# Nanobody variants against a Maribacter lipocalin-like protein

A tyrosine on a helix of the target, a lipocalin-like protein from Maribacter, sits ringed by nanobody side chains in the starting model. Near it lie a hydrophobic patch and an exposed strand edge.

Target sequence: MKKLSLTIIAIGVLFSSCSKDAISDKLDELTGKDALVGKWELVEFNVDEEAAGTYLNLAEDALEKLIEEDCAIVTFEFKEDATLVTENAIDYLEFNAGPTGLIVDCPSEKDIETTMYTYVDGVLKFKDKNGEEISAKASIEADVMTVDAEGLDLPNFNTKGELIFNRK

Starting nanobody: DVQLVESGGGLVQPGGSLRLSCVASGFTFDDYNMGWVRQAPGKGLEWVSEIPPTGFKFYADSVKGRFAISRDNAKNTLYLQMNRLKPEDTAVYYCARGEGFPFDFDYAGQGTQVTVSS

Predicted structure:
Amino acid sequence: MKKLSLTIIAIGVLFSSCSKDAISDKLDELTGKDALVGKWELVEFNVDEEAAGTYLNLAEDALEKLIEEDCAIVTFEFKEDATLVTENAIDYLEFNAGPTGLIVDCPSEKDIETTMYTYVDGVLKFKDKNGEEISAKASIEADVMTVDAEGLDLPNFNTKGELIFNRK
Amino acid sequence: DVQLVESGGGLVQPGGSLRLSCVASGFTFDDYNMGWVRQAPGKGLEWVSEIPPTGFKFYADSVKGRFAISRDNAKNTLYLQMNRLKPEDTAVYYCARGEGFPFDFDYAGQGTQVTVSS
Repeated sequence: MKKLSLTIIAIGVLFSSCSKDAISDKLDELTGKDALVGKWELVEFNVDEEAAGTYLNLAEDALEKLIEEDCAIVTFEFKEDATLVTENAIDYLEFNAGPTGLIVDCPSEKDIETTMYTYVDGVLKFKDKNGEEISAKASIEADVMTVDAEGLDLPNFNTKGELIFNRK
Repeated sequence: DVQLVESGGGLVQPGGSLRLSCVASGFTFDDYNMGWVRQAPGKGLEWVSEIPPTGFKFYADSVKGRFAISRDNAKNTLYLQMNRLKPEDTAVYYCARGEGFPFDFDYAGQGTQVTVSS
């Protein structure tokens, strides 16, 4: 999968030809800030299963089914004032071993955190609930945001690979 | 040496509740998956619940909605809250430690007896 950062770098030619209003539009495009603002929901995870451990492998089918049923497991809302609201239901996922495999209900509980974010050169940064800095490469193409899974460091998804978010 | 010491078992009426605890020592608790297995009289071991260091929680179908696993990494302690207990839950409950593969525990404690009877 090729990253949007290559497209952004190619648009770097814009520094040589922009007009007054086009410069403002190009800066917004180059930074990606306007594209980031909004609400994003986790819809796919493409992580290295050899490194992910056996729990994510076991839970994969059940999680995919939850996502198909519009269960919001992880949601990011990036606001124009550089506020990030995260909603994370991962700690409330309770998988049951049934006769046909793992089953999970969409949890009603979730952790909600509000913090400040920066998005510079395709790198998303914010502090988690413990005050530790999260730094993850994030690229946006239309209504799809692709985030480096290892850098985002979500529990059980914190290995090599990508997490895919859709704009809502 | 790895030690897992269970407590909190006892005799309880059907519909009652118990909270099991397991204090761990001799290893870095935060690095391991922890779980509960049980053995009913005359039966084999049955996996009950499992919790990685963070994130997902896993349960056997037989305890769905009734049992809640948790851990306190600062106290090296694993818990099992058991609600709406049934006679079928009567067993010795063992605290267990596992590496990165589910149901593959390498150490278990001496167990604590749970008896659900009128």

Every structure described here, and every gain, loss or unchanged result, is estimated by computation rather than measured. Residues are numbered sequentially along each chain, not by an antibody scheme. Each variant is made from the current lead, initially the starting design, and compared with it.

Variant 1. E50V replaces a binder CDR2 glutamate that hydrogen-bonds to target Y55 and rests against it. The result is a large predicted loss, and the mutation is dropped. No reliable binding pose emerges. Valine is shorter and cannot form the side-chain hydrogen bond, which may leave the tyrosine poorly held.

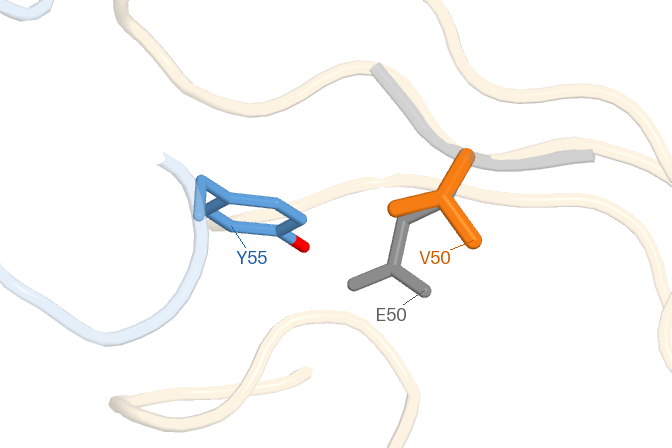
E50V overlaid on the lead's pose beside target Y55, with the old side chain gray, the new one orange and the target blue. Only one of the repeated predictions is pictured each time, with dashes for its possible hydrogen bonds; the description keeps to bonds found in a majority of the models.

Variant 2. P102F puts an aromatic ring in place of the binder proline that touches target T54, Y55 and L58. A large predicted loss follows, leaving the current lead in place. The complex cannot be modelled with confidence; possibly phenylalanine is too bulky for the space against the helix.

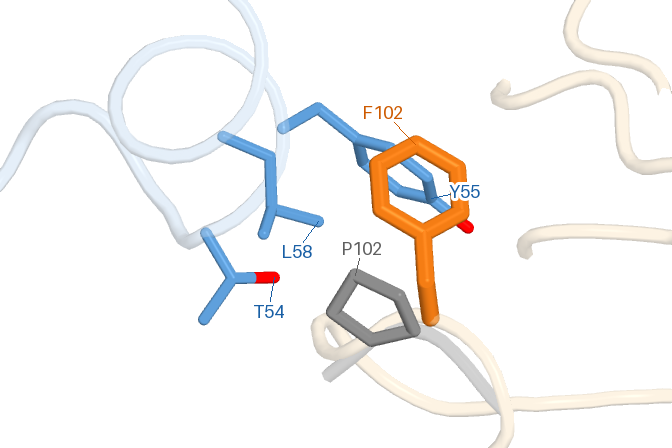
P102F on the lead's pose, with target T54, Y55 and L58.

Variant 3. F58P changes a binder CDR2 phenylalanine that lies against target Y55, F95 and L102. The variant is set aside with a large predicted loss. Its placement is uncertain. Proline removes a ring that bridges the target's helix and strands, and may also distort the neighbouring backbone pairing.

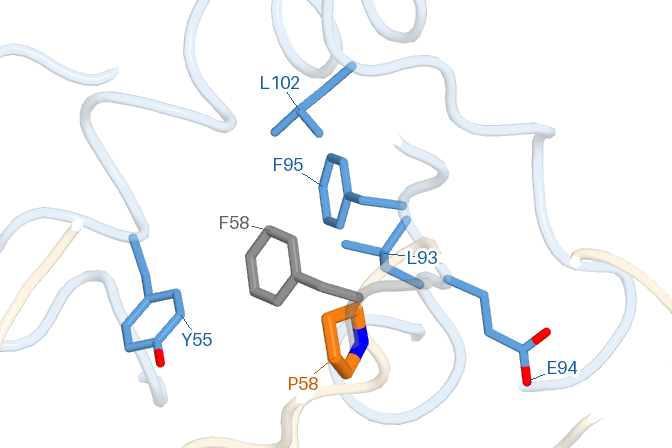
F58P on the lead's pose, among target Y55, L93, E94, F95 and L102.

Variant 4. K57F alters a binder CDR2 lysine whose side chain hydrogen-bonds to the backbone of target D91, while its main chain pairs with target L93 and F95. The predicted loss is large, so lysine stays. No dependable pose is found. Phenylalanine has no side-chain donor to offer D91, a plausible cause.

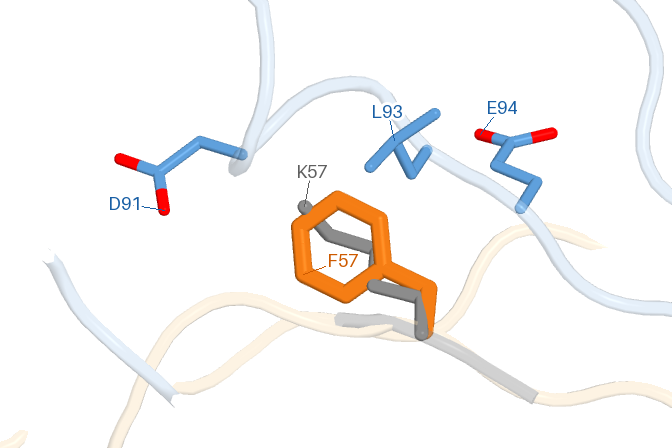
K57F on the lead's pose, near target D91, L93 and E94.

Variant 5. Y59N replaces a binder CDR2 tyrosine that leans on target E94 and forms backbone hydrogen bonds with target F95 and A97. The prediction is essentially unchanged, and the current lead is retained. Asparagine keeps the backbone pairing and adds a hydrogen bond to target N96, while binder K57 takes up contact with E94. This position seems to contribute mainly through its backbone, although the new contacts may be compensating for the missing ring.

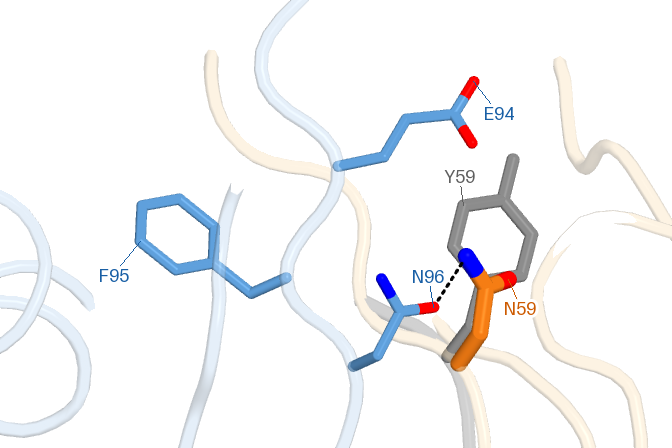
Y59N with target E94, F95 and N96.

Variant 6. P102T brings a small, polar, branched residue to the binder position touching target T54, Y55 and L58. It gives a large predicted loss and is not kept. There is no trustworthy pose to inspect. Since threonine is near proline in size, bulk alone seems unlikely to explain this position's sensitivity.

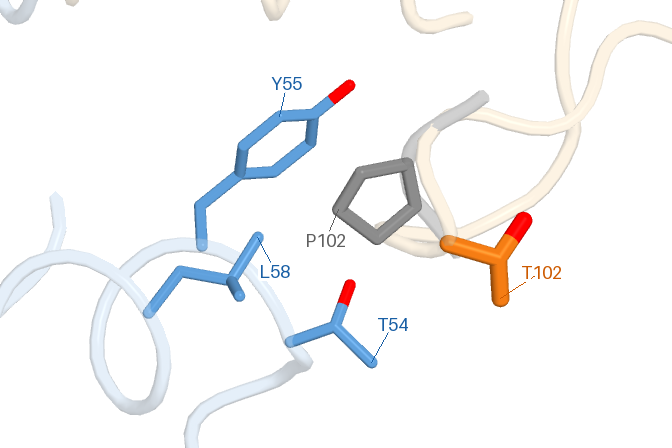
P102T on the lead's pose, beside target T54, Y55 and L58.

Variant 7. E50L exchanges the binder glutamate hydrogen-bonded to target Y55 for leucine. The current lead stands, as the predicted loss is large. The docking is unresolved. Leucine comes closer to glutamate's length than valine does, suggesting that the missing carboxylate matters more than reach.

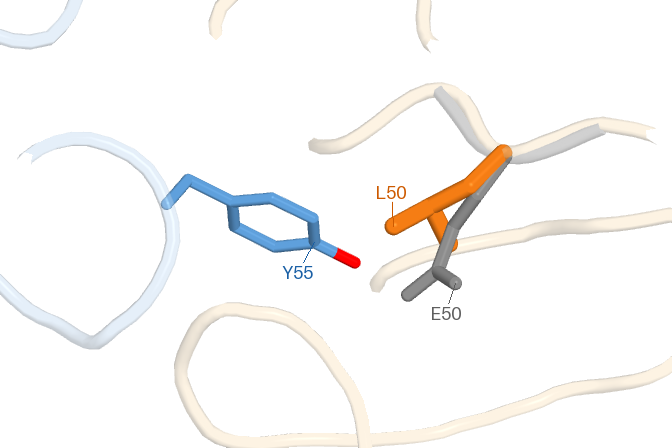
E50L on the lead's pose, next to target Y55.

Variant 8. E50M and F101S together change the binder glutamate that bonds to target Y55 and the binder phenylalanine that contacts target T54. The pair produces a large predicted loss and is discarded. No convincing complex results, and the two effects cannot be separated. Still, methionine lacks the carboxylate, as do the other replacements at position 50.

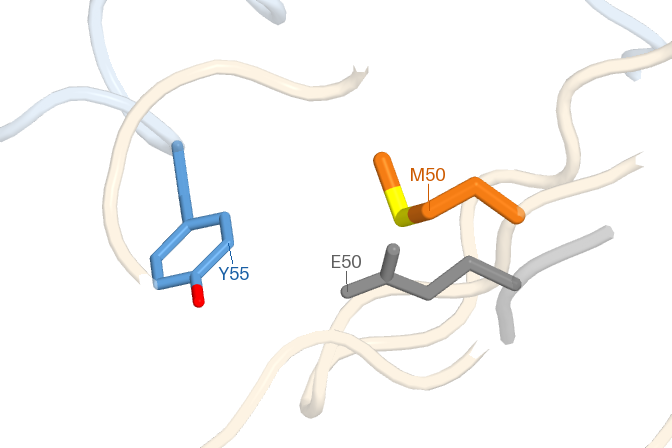
E50M with target Y55.

Variant 9. P102I substitutes isoleucine for the binder proline lying against target T54, Y55 and L58. With a large predicted loss, it goes no further. Its contacts cannot be assigned reliably. Aromatic, polar and aliphatic replacements all fare poorly, so proline's compact ring or its restraint on the backbone probably matters.

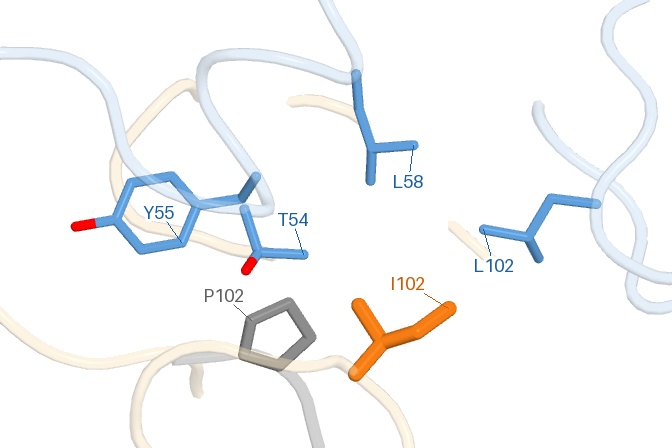
P102I among target T54, Y55, L58 and L102.

Variant 10. K57I and P102S replace the binder lysine bonded to target D91, L93 and F95 and the binder proline beside target T54, Y55 and L58. The outcome is a large predicted loss, and neither is adopted. The binding geometry is uncertain. Either mutation could be responsible, since each position has shown a loss when changed alone.

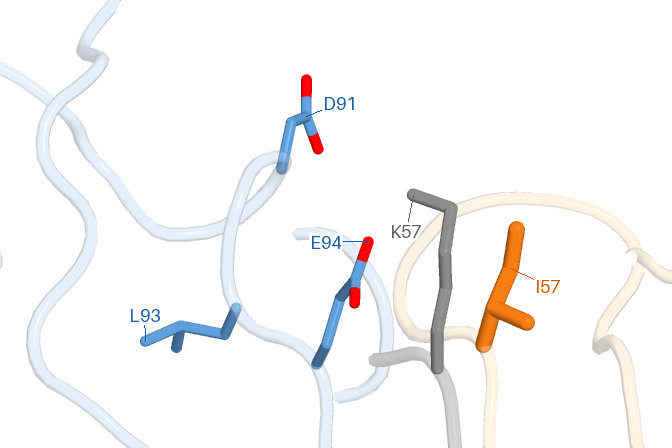
K57I with target D91, L93 and E94.

Variant 11. F56R and F58Y alter two phenylalanines in the binder's CDR2. F56 nestles among target L56, A59, L63, I90, L93, F95, N156 and F157, with a backbone hydrogen bond to N156; F58 meets target Y55, F95 and L102. Together they bring a large predicted loss, so both phenylalanines remain. No credible pose is obtained. Burying arginine's charge in a hydrophobic pocket is probably costly, but the added tyrosine hydroxyl could also contribute.

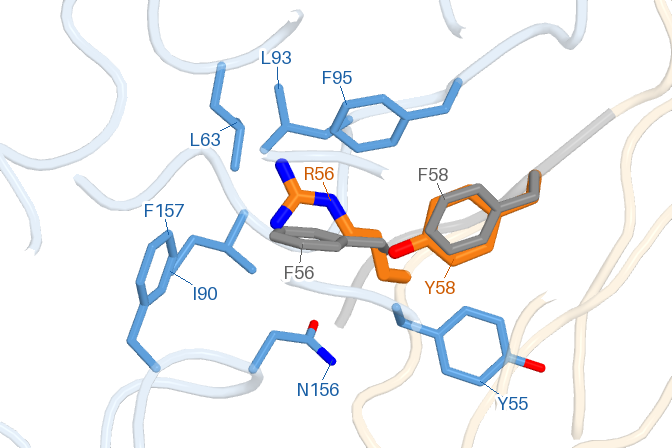
F56R and F58Y on the lead's pose, with target Y55, L63, I90, L93, F95, N156 and F157.

Variant 12. N33A trims a binder CDR1 asparagine that touches target Y55 and hydrogen-bonds to it. This yields a predicted gain and becomes the current lead. Alanine still touches Y55, without the bond. Elsewhere, binder T54 gains a hydrogen bond to target N156 and binder F58 reaches target A59, while binder K57 loses its backbone pairing with target L93. The asparagine's bond appears dispensable, and a smaller residue may let CDR2 settle more favorably.

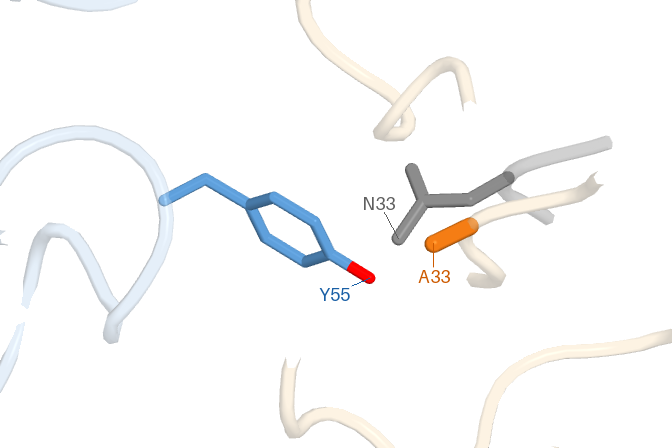
N33A beside target Y55.

Variant 13. F56T, made on the N33A lead, shrinks the binder residue now surrounded by target L56, A59, L63, I90, F95, N156 and F157. A large predicted loss rules it out. The model cannot place this variant with assurance. Threonine presumably leaves the pocket underfilled, and like arginine it offers no aromatic ring.

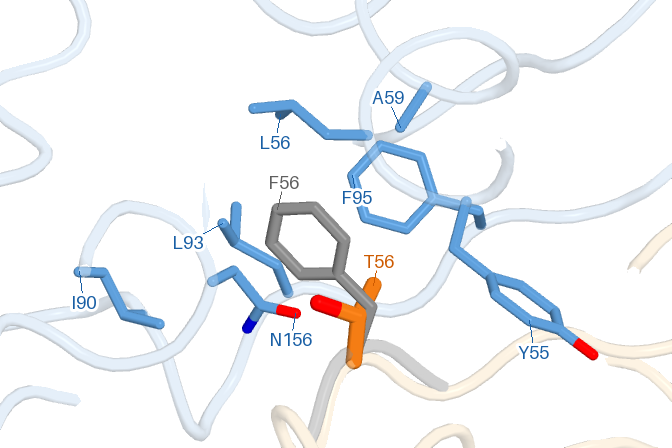
F56T on the lead's pose, among target Y55, L56, A59, I90, L93, F95 and N156.

Variant 14. T54R and F101N change the binder's CDR2 threonine, which touches and hydrogen-bonds to target N156, and the binder phenylalanine that contacts the target's own T54. The predicted gain is large, and both mutations join N33A in the current lead. Binder R54 forms a salt bridge with target D153, hydrogen-bonds to that residue's backbone, lies along target P155 and keeps the backbone bond to N156. Binder N101 only grazes target Y55. Backbone bonds also return between binder G55 and target D91, and between binder K57 and target L93. Arginine's reach to the acidic loop is the likelier explanation, though this pair does not isolate it.

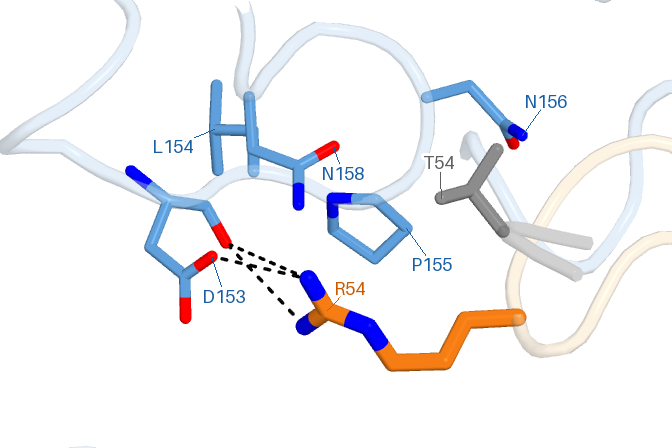
T54R with target D153, L154, P155, N156 and N158.

Variant 15. R54V replaces the binder arginine that engages target D153, P155 and N156. It shows a large predicted loss, and arginine is retained. Valine keeps only the contact with P155. Because binder N101 is present in both designs, this supports a role for arginine's charge and reach, while the effect of F101N alone stays unknown.

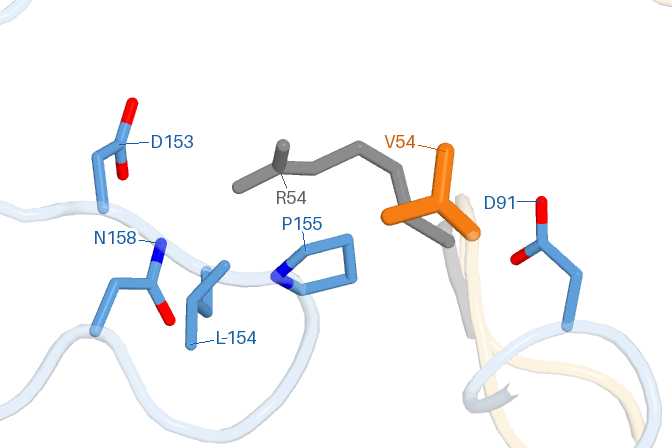
R54V with target D91, D153, L154, P155 and N158.

The best design overall is variant 14, carrying N33A, T54R and F101N. It shows a large predicted gain over the start, and its interface is modelled with confidence.

Final nanobody: DVQLVESGGGLVQPGGSLRLSCVASGFTFDDYAMGWVRQAPGKGLEWVSEIPPRGFKFYADSVKGRFAISRDNAKNTLYLQMNRLKPEDTAVYYCARGEGNPFDFDYAGQGTQVTVSS

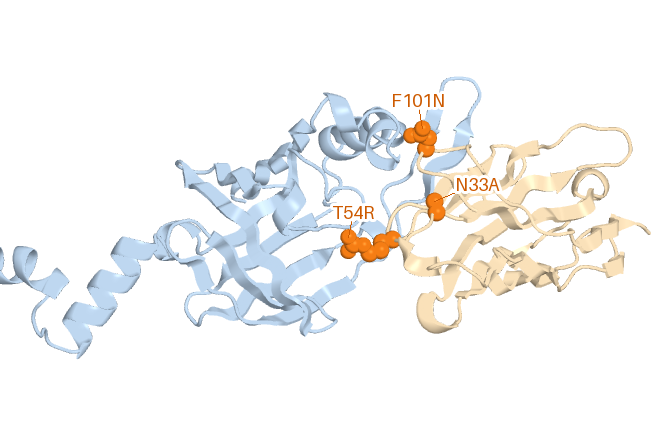
The whole final complex, with the target pale blue, the binder pale orange and the side chains that differ from the start as orange spheres.

Against this target, the predictions favor an interface carried mainly by CDR2. Binder F56 fills the hydrophobic pocket, and binder F58 spans target Y55 and F95. A long, positive side chain at binder position 54 reaches target D153, and lysine at 57 donates a hydrogen bond to the backbone of target D91. The main chain at binder positions 57 and 59 pairs with the target's strand edge, with either tyrosine or asparagine tolerated at 59.

Around target Y55, the favored binder residues are a hydrogen-bonding glutamate at 50, proline at 102 and a small alanine at 33. The predictions argue against hydrophobic replacements at binder positions 50 and 57, valine at 54, a small or charged residue at 56, proline at 58, and giving up the proline at 102.